Student: The target is a histidine phosphatase family protein from Actinomycetota: MSRSAVIYLVRHSKAGERRVWTGEDIDRPLSKTGWKQSKAVAARLAKKQVTSLHSSPYVRCRQTLEPLGELLGLEVQEDKRLLEDEPFEPVLEMLTDVPDGAVLCSHGDIIPAVIQALVRRGMEVETPPDWRKASVWVLRRKGDRITKGKVWPPPTLSAKSVKNAKK

The starting minibinder is: QPPPGSYRMTAEQFDRFMDAQKAIKAELKALLKALGGFDDDDDEAEDLFEKEYAAGEAELWEAMMEEEQQ

Structure prediction before any mutation:
Amino acid sequence: MSRSAVIYLVRHSKAGERRVWTGEDIDRPLSKTGWKQSKAVAARLAKKQVTSLHSSPYVRCRQTLEPLGELLGLEVQEDKRLLEDEPFEPVLEMLTDVPDGAVLCSHGDIIPAVIQALVRRGMEVETPPDWRKASVWVLRRKGDRITKGKVWPPPTLSAKSVKNAKK
Amino acid sequence: QPPPGSYRMTAEQFDRFMDAQKAIKAELKALLKALGGFDDDDDEAEDLFEKEYAAGEAELWEAMMEEEQQ
Repeated sequence: MSRSAVIYLVRHSKAGERRVWTGEDIDRPLSKTGWKQSKAVAARLAKKQVTSLHSSPYVRCRQTLEPLGELLGLEVQEDKRLLEDEPFEPVLEMLTDVPDGAVLCSHGDIIPAVIQALVRRGMEVETPPDWRKASVWVLRRKGDRITKGKVWPPPTLSAKSVKNAKK
Repeated sequence: QPPPGSYRMTAEQFDRFMDAQKAIKAELKALLKALGGFDDDDDEAEDLFEKEYAAGEAELWEAMMEEEQQ
């Protein structure tokens, strides 16, 4: 019996404008568009075998996973290894430690560094990279190694899709 | 013609792709700042830059994959 796991590594969705935010950056929330992105990401991931949700303590990361947590009845768990402006190497350990089907939400400095390190360790990249907010890296784990990765681009938020949601 | 991902990059190719991407992005952002058209604290401007750059990034990926297949 051969099983492989899928781990999802998500860059938080679009946040509110930094220029007008007067609080601490860790508390800066998602924008209206970021909430729409997060709901679309949640709808796609809810169709997968998702088992646990792990977020950087940054509010925008927690909020990115909240719609998925609501859909699946899963708690969003904070993990300081996913923080912005910190070393990325603890995330490599996290990727071997988390349950099959874990979803991790982190930042634009962390995710490219993690992917680059995984490629150096032999991960094959199956699609052109995409680092944009609300992108989802889909990582295949076999044993203690991440063997393949591909990325879902950020969800498309069309005017037609918005109209249908209002009905 | 084979789908994206059919010709996987080696670690060295991926490192060159990442280095080229970082260099091009940094130069473009610096140029835009010098012209007064880009502000690091303007998240909408940053998001638009990343969206428009993503198309060029995919083209770079495909070009580098094609060169290495020859």

Tutor: All structures and binding effects here come from computed models of the complex, not from measurements.

Student: Is the binder's Gly5Tyr/Asp43Trp variant predicted to bind more strongly than the starting design?

Tutor: No, more weakly, and it has no reliable pose. Gly5, in the opening loop, only grazes the target, but Asp43 in helix 2 forms a salt bridge with target Arg28. Tryptophan cannot supply that charge, though either bulky replacement could be responsible. The starting design stays as our reference.

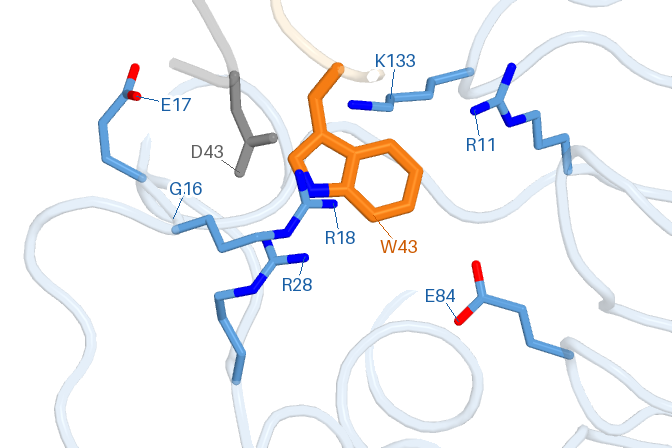
Asp43Trp laid onto the earlier pose near target Glu17, Arg18 and Arg28, with the old side chain gray, the new one orange and target residues blue. Only one of the repeated predictions is pictured each time, with dashes for its possible hydrogen bonds; the discussion ignores those that don't recur across predictions.

Student: Does Asp42Ser/Asp43Glu compromise recognition of the target?

Tutor: No, predicted recognition is unaffected, so the reference stays. Ser42 removes a negative charge beside target Glu17, while Glu43 loses the bridge to target Arg28. Binder Glu46 gains one with target Arg11, so gains and losses may cancel.

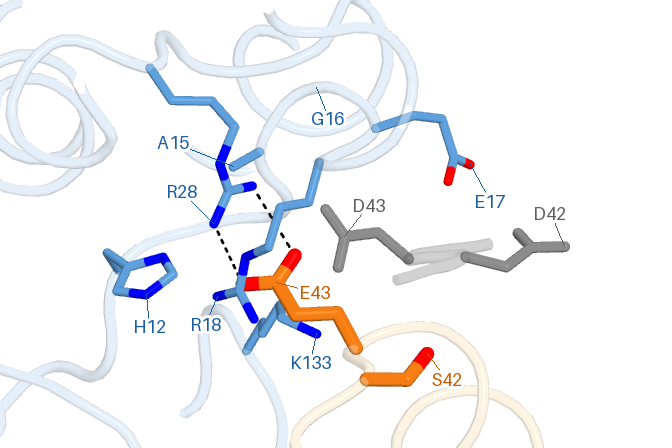
Asp42Ser/Asp43Glu with target Ala15, Gly16, Glu17, Arg28 and Lys133.

Student: Does Glu50Gln/Glu57Tyr lose affinity?

Tutor: No, modelled affinity is preserved, and the reference is unchanged. Both positions lie in helix 2. Gln50 rests against target Arg132 as glutamate did. Tyr57 gives up a hydrogen bond to target Trp131 without finding a lasting contact, suggesting that this bond is dispensable.

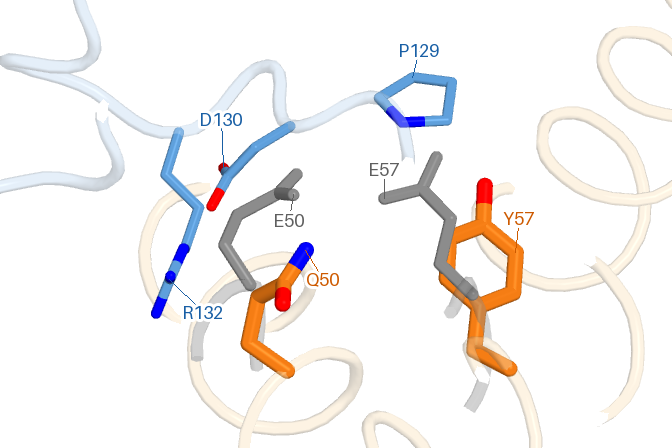
Glu50Gln/Glu57Tyr near target Pro129, Asp130 and Arg132, with the old binder laid onto the new pose.

Student: Is binding lower or higher after Ala11Pro/Glu57Leu?

Tutor: Higher, by prediction, and this becomes the reference. In helix 1, Ala11 lay against target Val119 and Arg120, whereas proline keeps only Arg120. Leu57 trades the hydrogen bond for light contact with target Pro129 and Trp131. A nonpolar side chain may suit those rings, and proline may steady the start of its helix, but their effects cannot be separated.

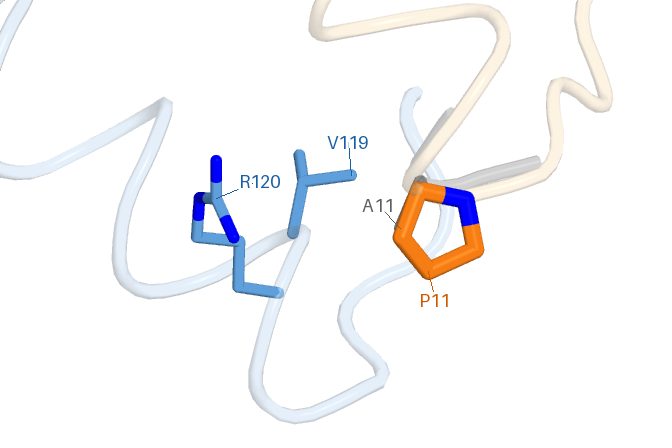
Ala11Pro beside target Val119 and Arg120.

Student: Is Pro11Gln/Asp42Glu a stronger binder than the reference?

Tutor: No, it is predicted to be far weaker, and we drop it. In the reference, Pro11 sits against target Arg120 and Asp42 pairs with target Arg19. Both replacements are longer and more flexible, but without a dependable pose, the contacts cannot explain the loss.

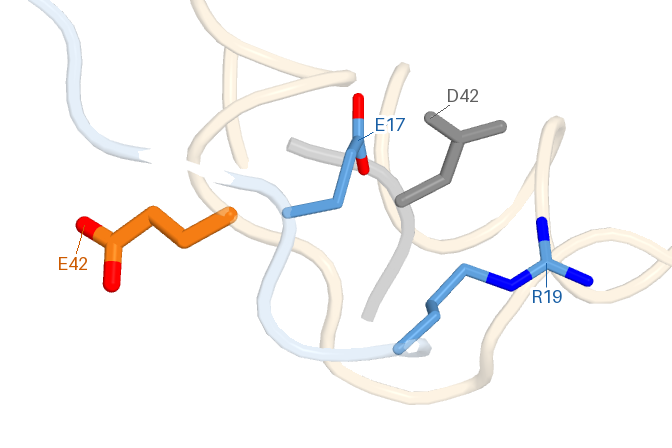
Asp42Glu laid onto the earlier pose near target Glu17 and Arg19.

Student: Does Asp41Tyr/Asp42Ile compromise recognition?

Tutor: No, computed recognition is about the same, and the reference stands. These residues, where the connecting loop meets helix 2, both lose contact with target Arg19. The binder shifts, and its Gln21 gains a hydrogen bond to target Trp131. Neither aspartate appears essential.

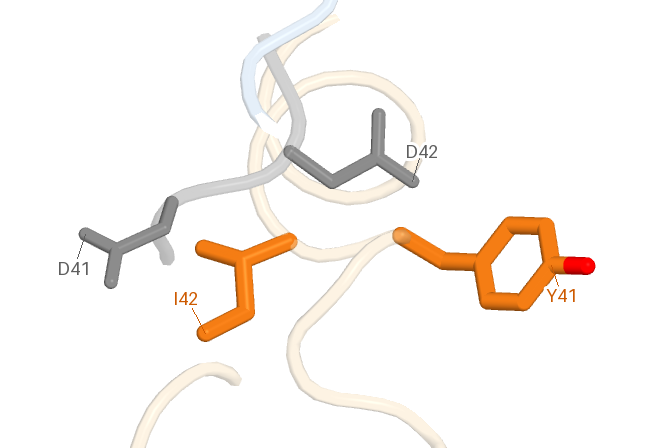
Asp41Tyr/Asp42Ile with the old binder laid onto the new pose and no target residue close enough to draw.

Student: Does Asp41Ala/Asp42Ser lose affinity?

Tutor: No, expected affinity holds, and we keep the reference. Ala41 still touches target Arg19, while Ser42 loses its salt bridge there. Binder Asp43 loses its bridges too, but binder Glu46 and Asp47 pair with target Lys133 and Lys14, respectively. The acids of helix 2 seem able to cover for one another.

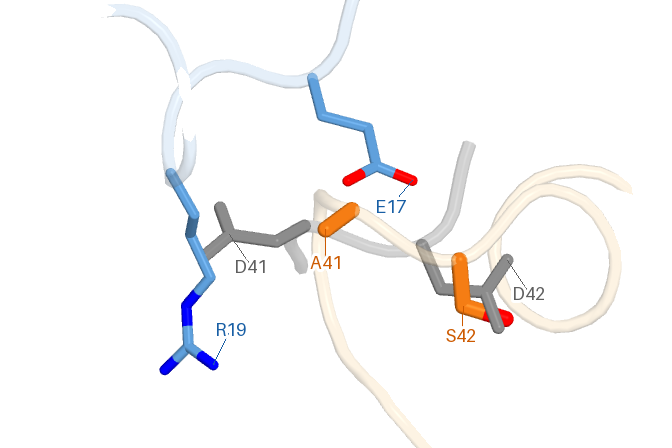
Asp41Ala/Asp42Ser near target Glu17 and Arg19, with the old binder laid onto the new pose.

Student: Is binding lower or higher after Asp43Glu/Ala58Lys?

Tutor: Predicted binding is higher, making this the reference. Farther along helix 2, Ala58 only brushed target Pro128, whereas lysine's long hydrocarbon stem lies against it. Glu43 keeps a backbone hydrogen bond to target Glu17 and trades bridges with target Arg18 and Arg28 for a hydrogen bond to target Thr33. The added packing may help, though neither change is tested alone.

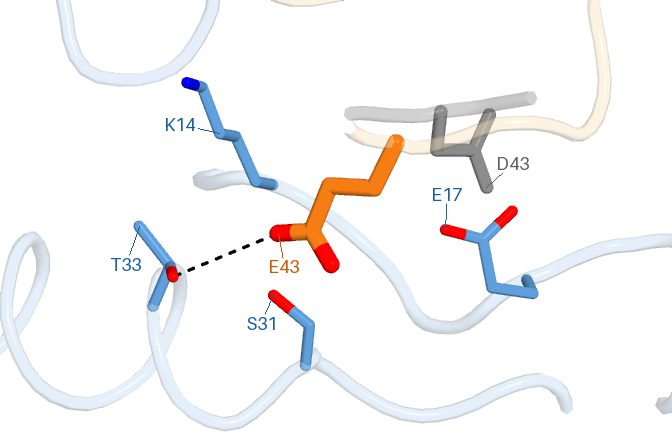
Asp43Glu near target Lys14, Glu17, Ser31 and Thr33, with the old binder laid onto the new pose.

Student: Is Asp41Phe/Lys58Met a stronger binder than the reference?

Tutor: No, it is modelled as weaker and is set aside. Met58 still covers target Pro128, but Phe41 loses aspartate's contact with target Arg18 and only skims target Arg19. Binder Arg8 also loses a bridge to target Glu124. Position 41 tolerated tyrosine and alanine earlier, so the cause is unclear.

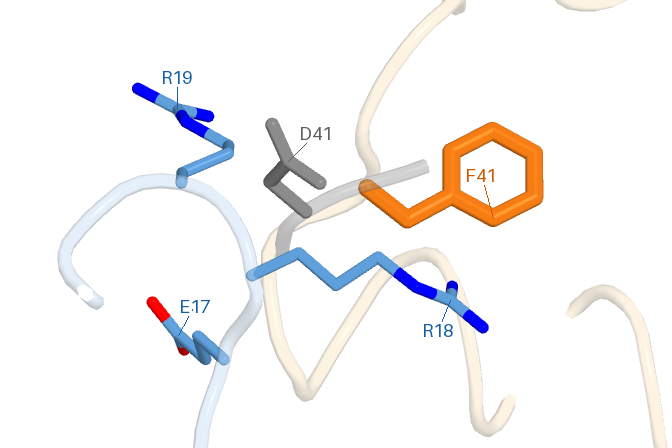
Asp41Phe near target Glu17, Arg18 and Arg19.

Student: Does Lys51Asp/Leu57Ile compromise recognition?

Tutor: No, predicted recognition improves, and both changes enter the reference. Lys51, in helix 2, had no stable partner, while aspartate forms a salt bridge with target Arg132. Ile57 touches target Pro129 and Trp131 as lightly as leucine did, and binder Gln21 regains its hydrogen bond to that tryptophan. The charge reversal is a plausible contributor, since it puts an acid beside a basic patch.

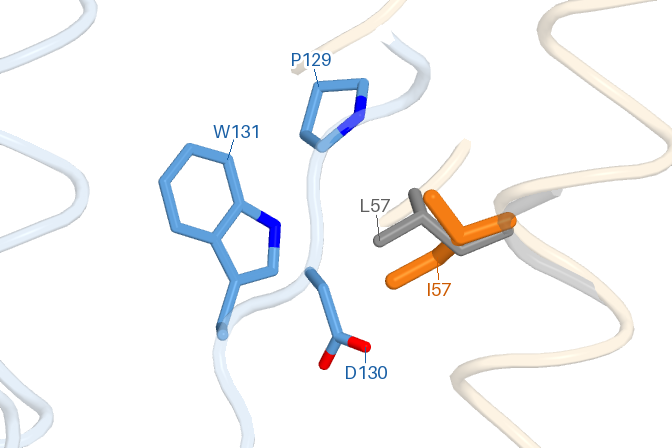
Leu57Ile beside target Pro129, Asp130 and Trp131.

Student: Does Ser6Gln/Glu62Ile lose affinity?

Tutor: No, computed affinity is preserved, and the reference stays. Neither position 6 in the opening loop nor position 62 in helix 2 makes lasting target contact before or after, which probably explains it.

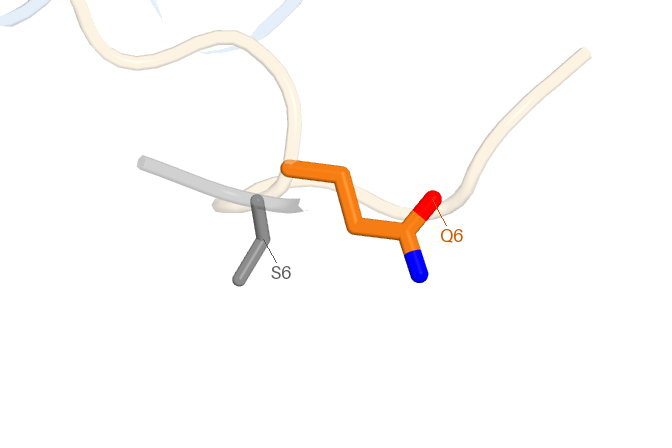
Ser6Gln, with no target residue close enough to draw.

Student: Is binding lower or higher after Gln21Lys/Glu43Ala?

Tutor: Much lower in the prediction, so neither change is kept. Lys21, in helix 1, still leans on target Trp131 but loses glutamine's hydrogen bond. In the current reference, Glu43 bridges to target Arg18, Arg28 and Lys133, and alanine loses all of those links. Removing an acid and adding a base probably both sit poorly with this positive surface.

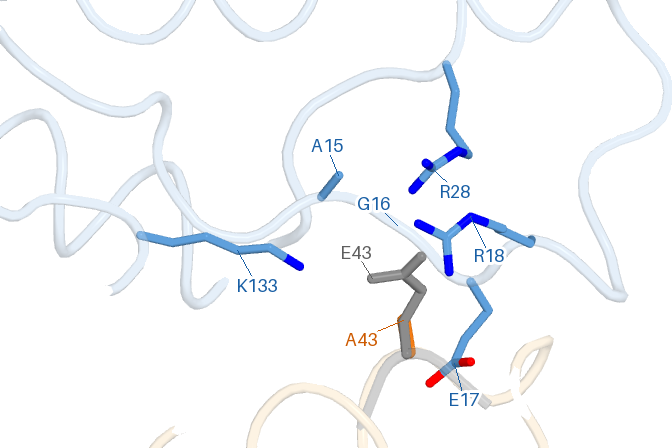
Glu43Ala with target Glu17, Arg18, Arg28 and Lys133.

Student: Is Phe14Tyr/Glu44Lys a stronger binder than the reference?

Tutor: No, it is expected to be far weaker, and is discarded. Phe14, in helix 1, nestles among target Ile115, Gln116, Val119, Val125 and Pro129. Tyrosine hydrogen bonds to target Trp131 and the backbone of target Pro112, but leaves Val125 and Pro129 as the binder shifts. Lys44, in helix 2, turns repulsion from target Glu17 into a salt bridge. These new polar bonds may not repay the disturbed nonpolar packing.

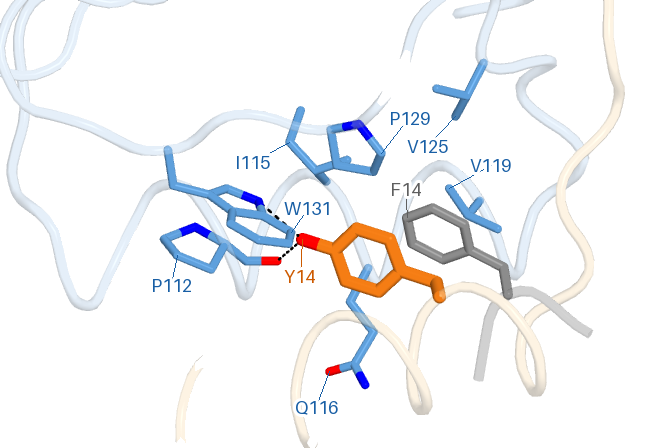
Phe14Tyr among target Pro112, Ile115, Gln116, Val119, Val125, Pro129 and Trp131.

Student: Does Glu43Tyr/Glu50Lys/Asp51Glu compromise recognition?

Tutor: Yes, severely in the model, so the reference stands. Tyr43 loses glutamate's salt bridges, Lys50 loses a bridge to target Arg11, and Glu51 leaves target Arg132 for target Lys166 as the pose moves. Helix 2 becomes much less negative, which likely weakens its attraction to the basic surface.

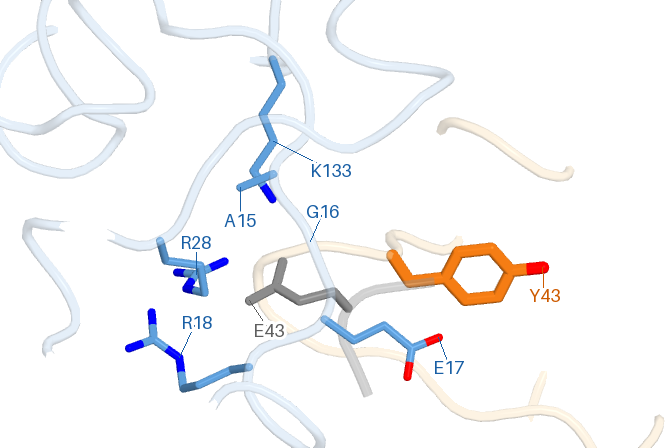
Glu43Tyr with target Glu17, Arg18, Arg28 and Lys133.

Student: Does Phe14Leu/Asp42Gln lose affinity?

Tutor: Yes, predicted affinity falls sharply, and we drop it. Leu14 keeps target Gln116 and Val119 but no longer reaches target Ile115, Val125 or Pro129, and the binder shifts. Gln42 loses the bridge to target Arg19. Since serine and isoleucine were tolerated at 42, an underfilled pocket at 14 is the likelier cause.

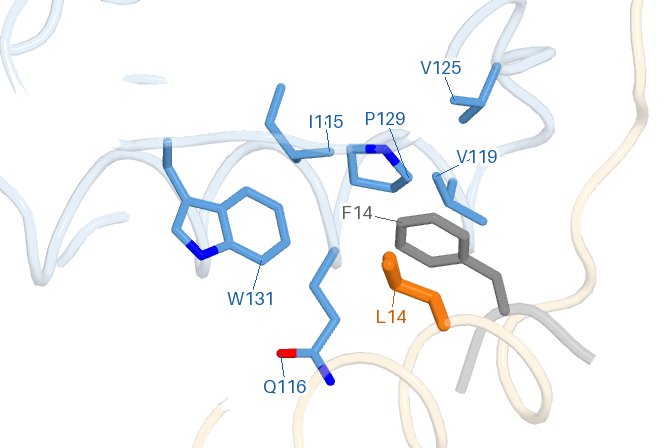
Phe14Leu among target Ile115, Gln116, Val119, Val125, Pro129 and Trp131.

Student: Is binding lower or higher after Gly36Tyr/Asp40Gly/Ile57Val?

Tutor: Higher, as computed, and this becomes the reference. Position 36 in helix 1 and position 40 in the connecting loop have no lasting target contact either way. Val57 grazes target Pro129 but no longer Trp131. Elsewhere, binder Glu44 takes over target Arg19 from binder Asp42, and binder Glu50 pairs with target Lys14. The changes may reposition the acidic stretch, but their own contacts do not explain the gain.

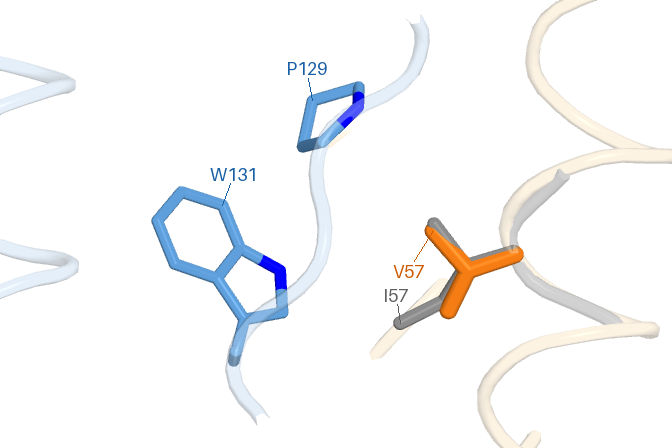
Ile57Val beside target Pro129 and Trp131.

Student: Which design is best overall?

Tutor: That last variant, which has a confidently modelled interface and is predicted to bind far better than the starting design. It carries Ala11Pro/Gly36Tyr/Asp40Gly/Asp43Glu/Lys51Asp/Glu57Val/Ala58Lys.

Its sequence is: QPPPGSYRMTPEQFDRFMDAQKAIKAELKALLKALYGFDGDDEEAEDLFEDEYAAGVKELWEAMMEEEQQ

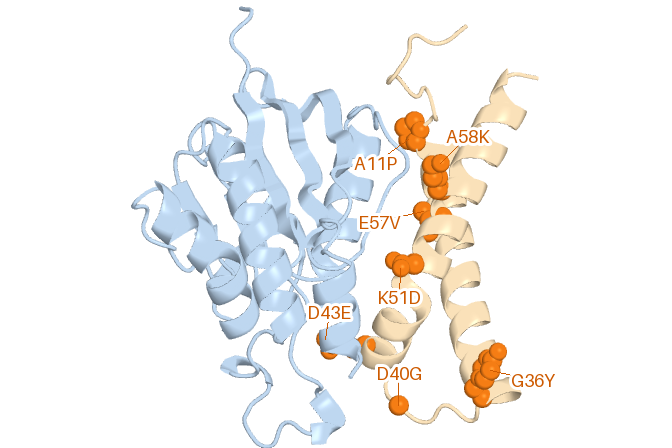
The whole final complex, with the target pale blue, the binder pale orange and side chains that differ from the start as orange spheres.

Student: What does this target want from a binder?

Tutor: The predictions favor nonpolar packing alongside an acidic helix face. In binder helix 1, Phe14 fills the pocket around target Ile115, Val119, Val125 and Pro129, supported by binder Phe17 and Met18. Binder Asp15 pairs with target Arg120, and binder Gln21 hydrogen bonds to target Trp131. In helix 2, binder Trp61 and Lys58 cover the target stretch around Pro128, and the improved designs have an aliphatic residue at 57.

The predictions also favor binder acids at 43, 44, 46, 47, 50 and 51, facing target Arg11, Lys14, Arg18, Arg19, Arg28, Arg132 and Lys133. Individual pairings vary, so the overall negative charge probably matters more than any one bridge.

They disfavor variants that shrink Phe14 or give it a hydroxyl, remove the acid at 43, or put lysine at 21, 44 or 50. Every variant combines changes, so these preferences are inferences about the individual positions.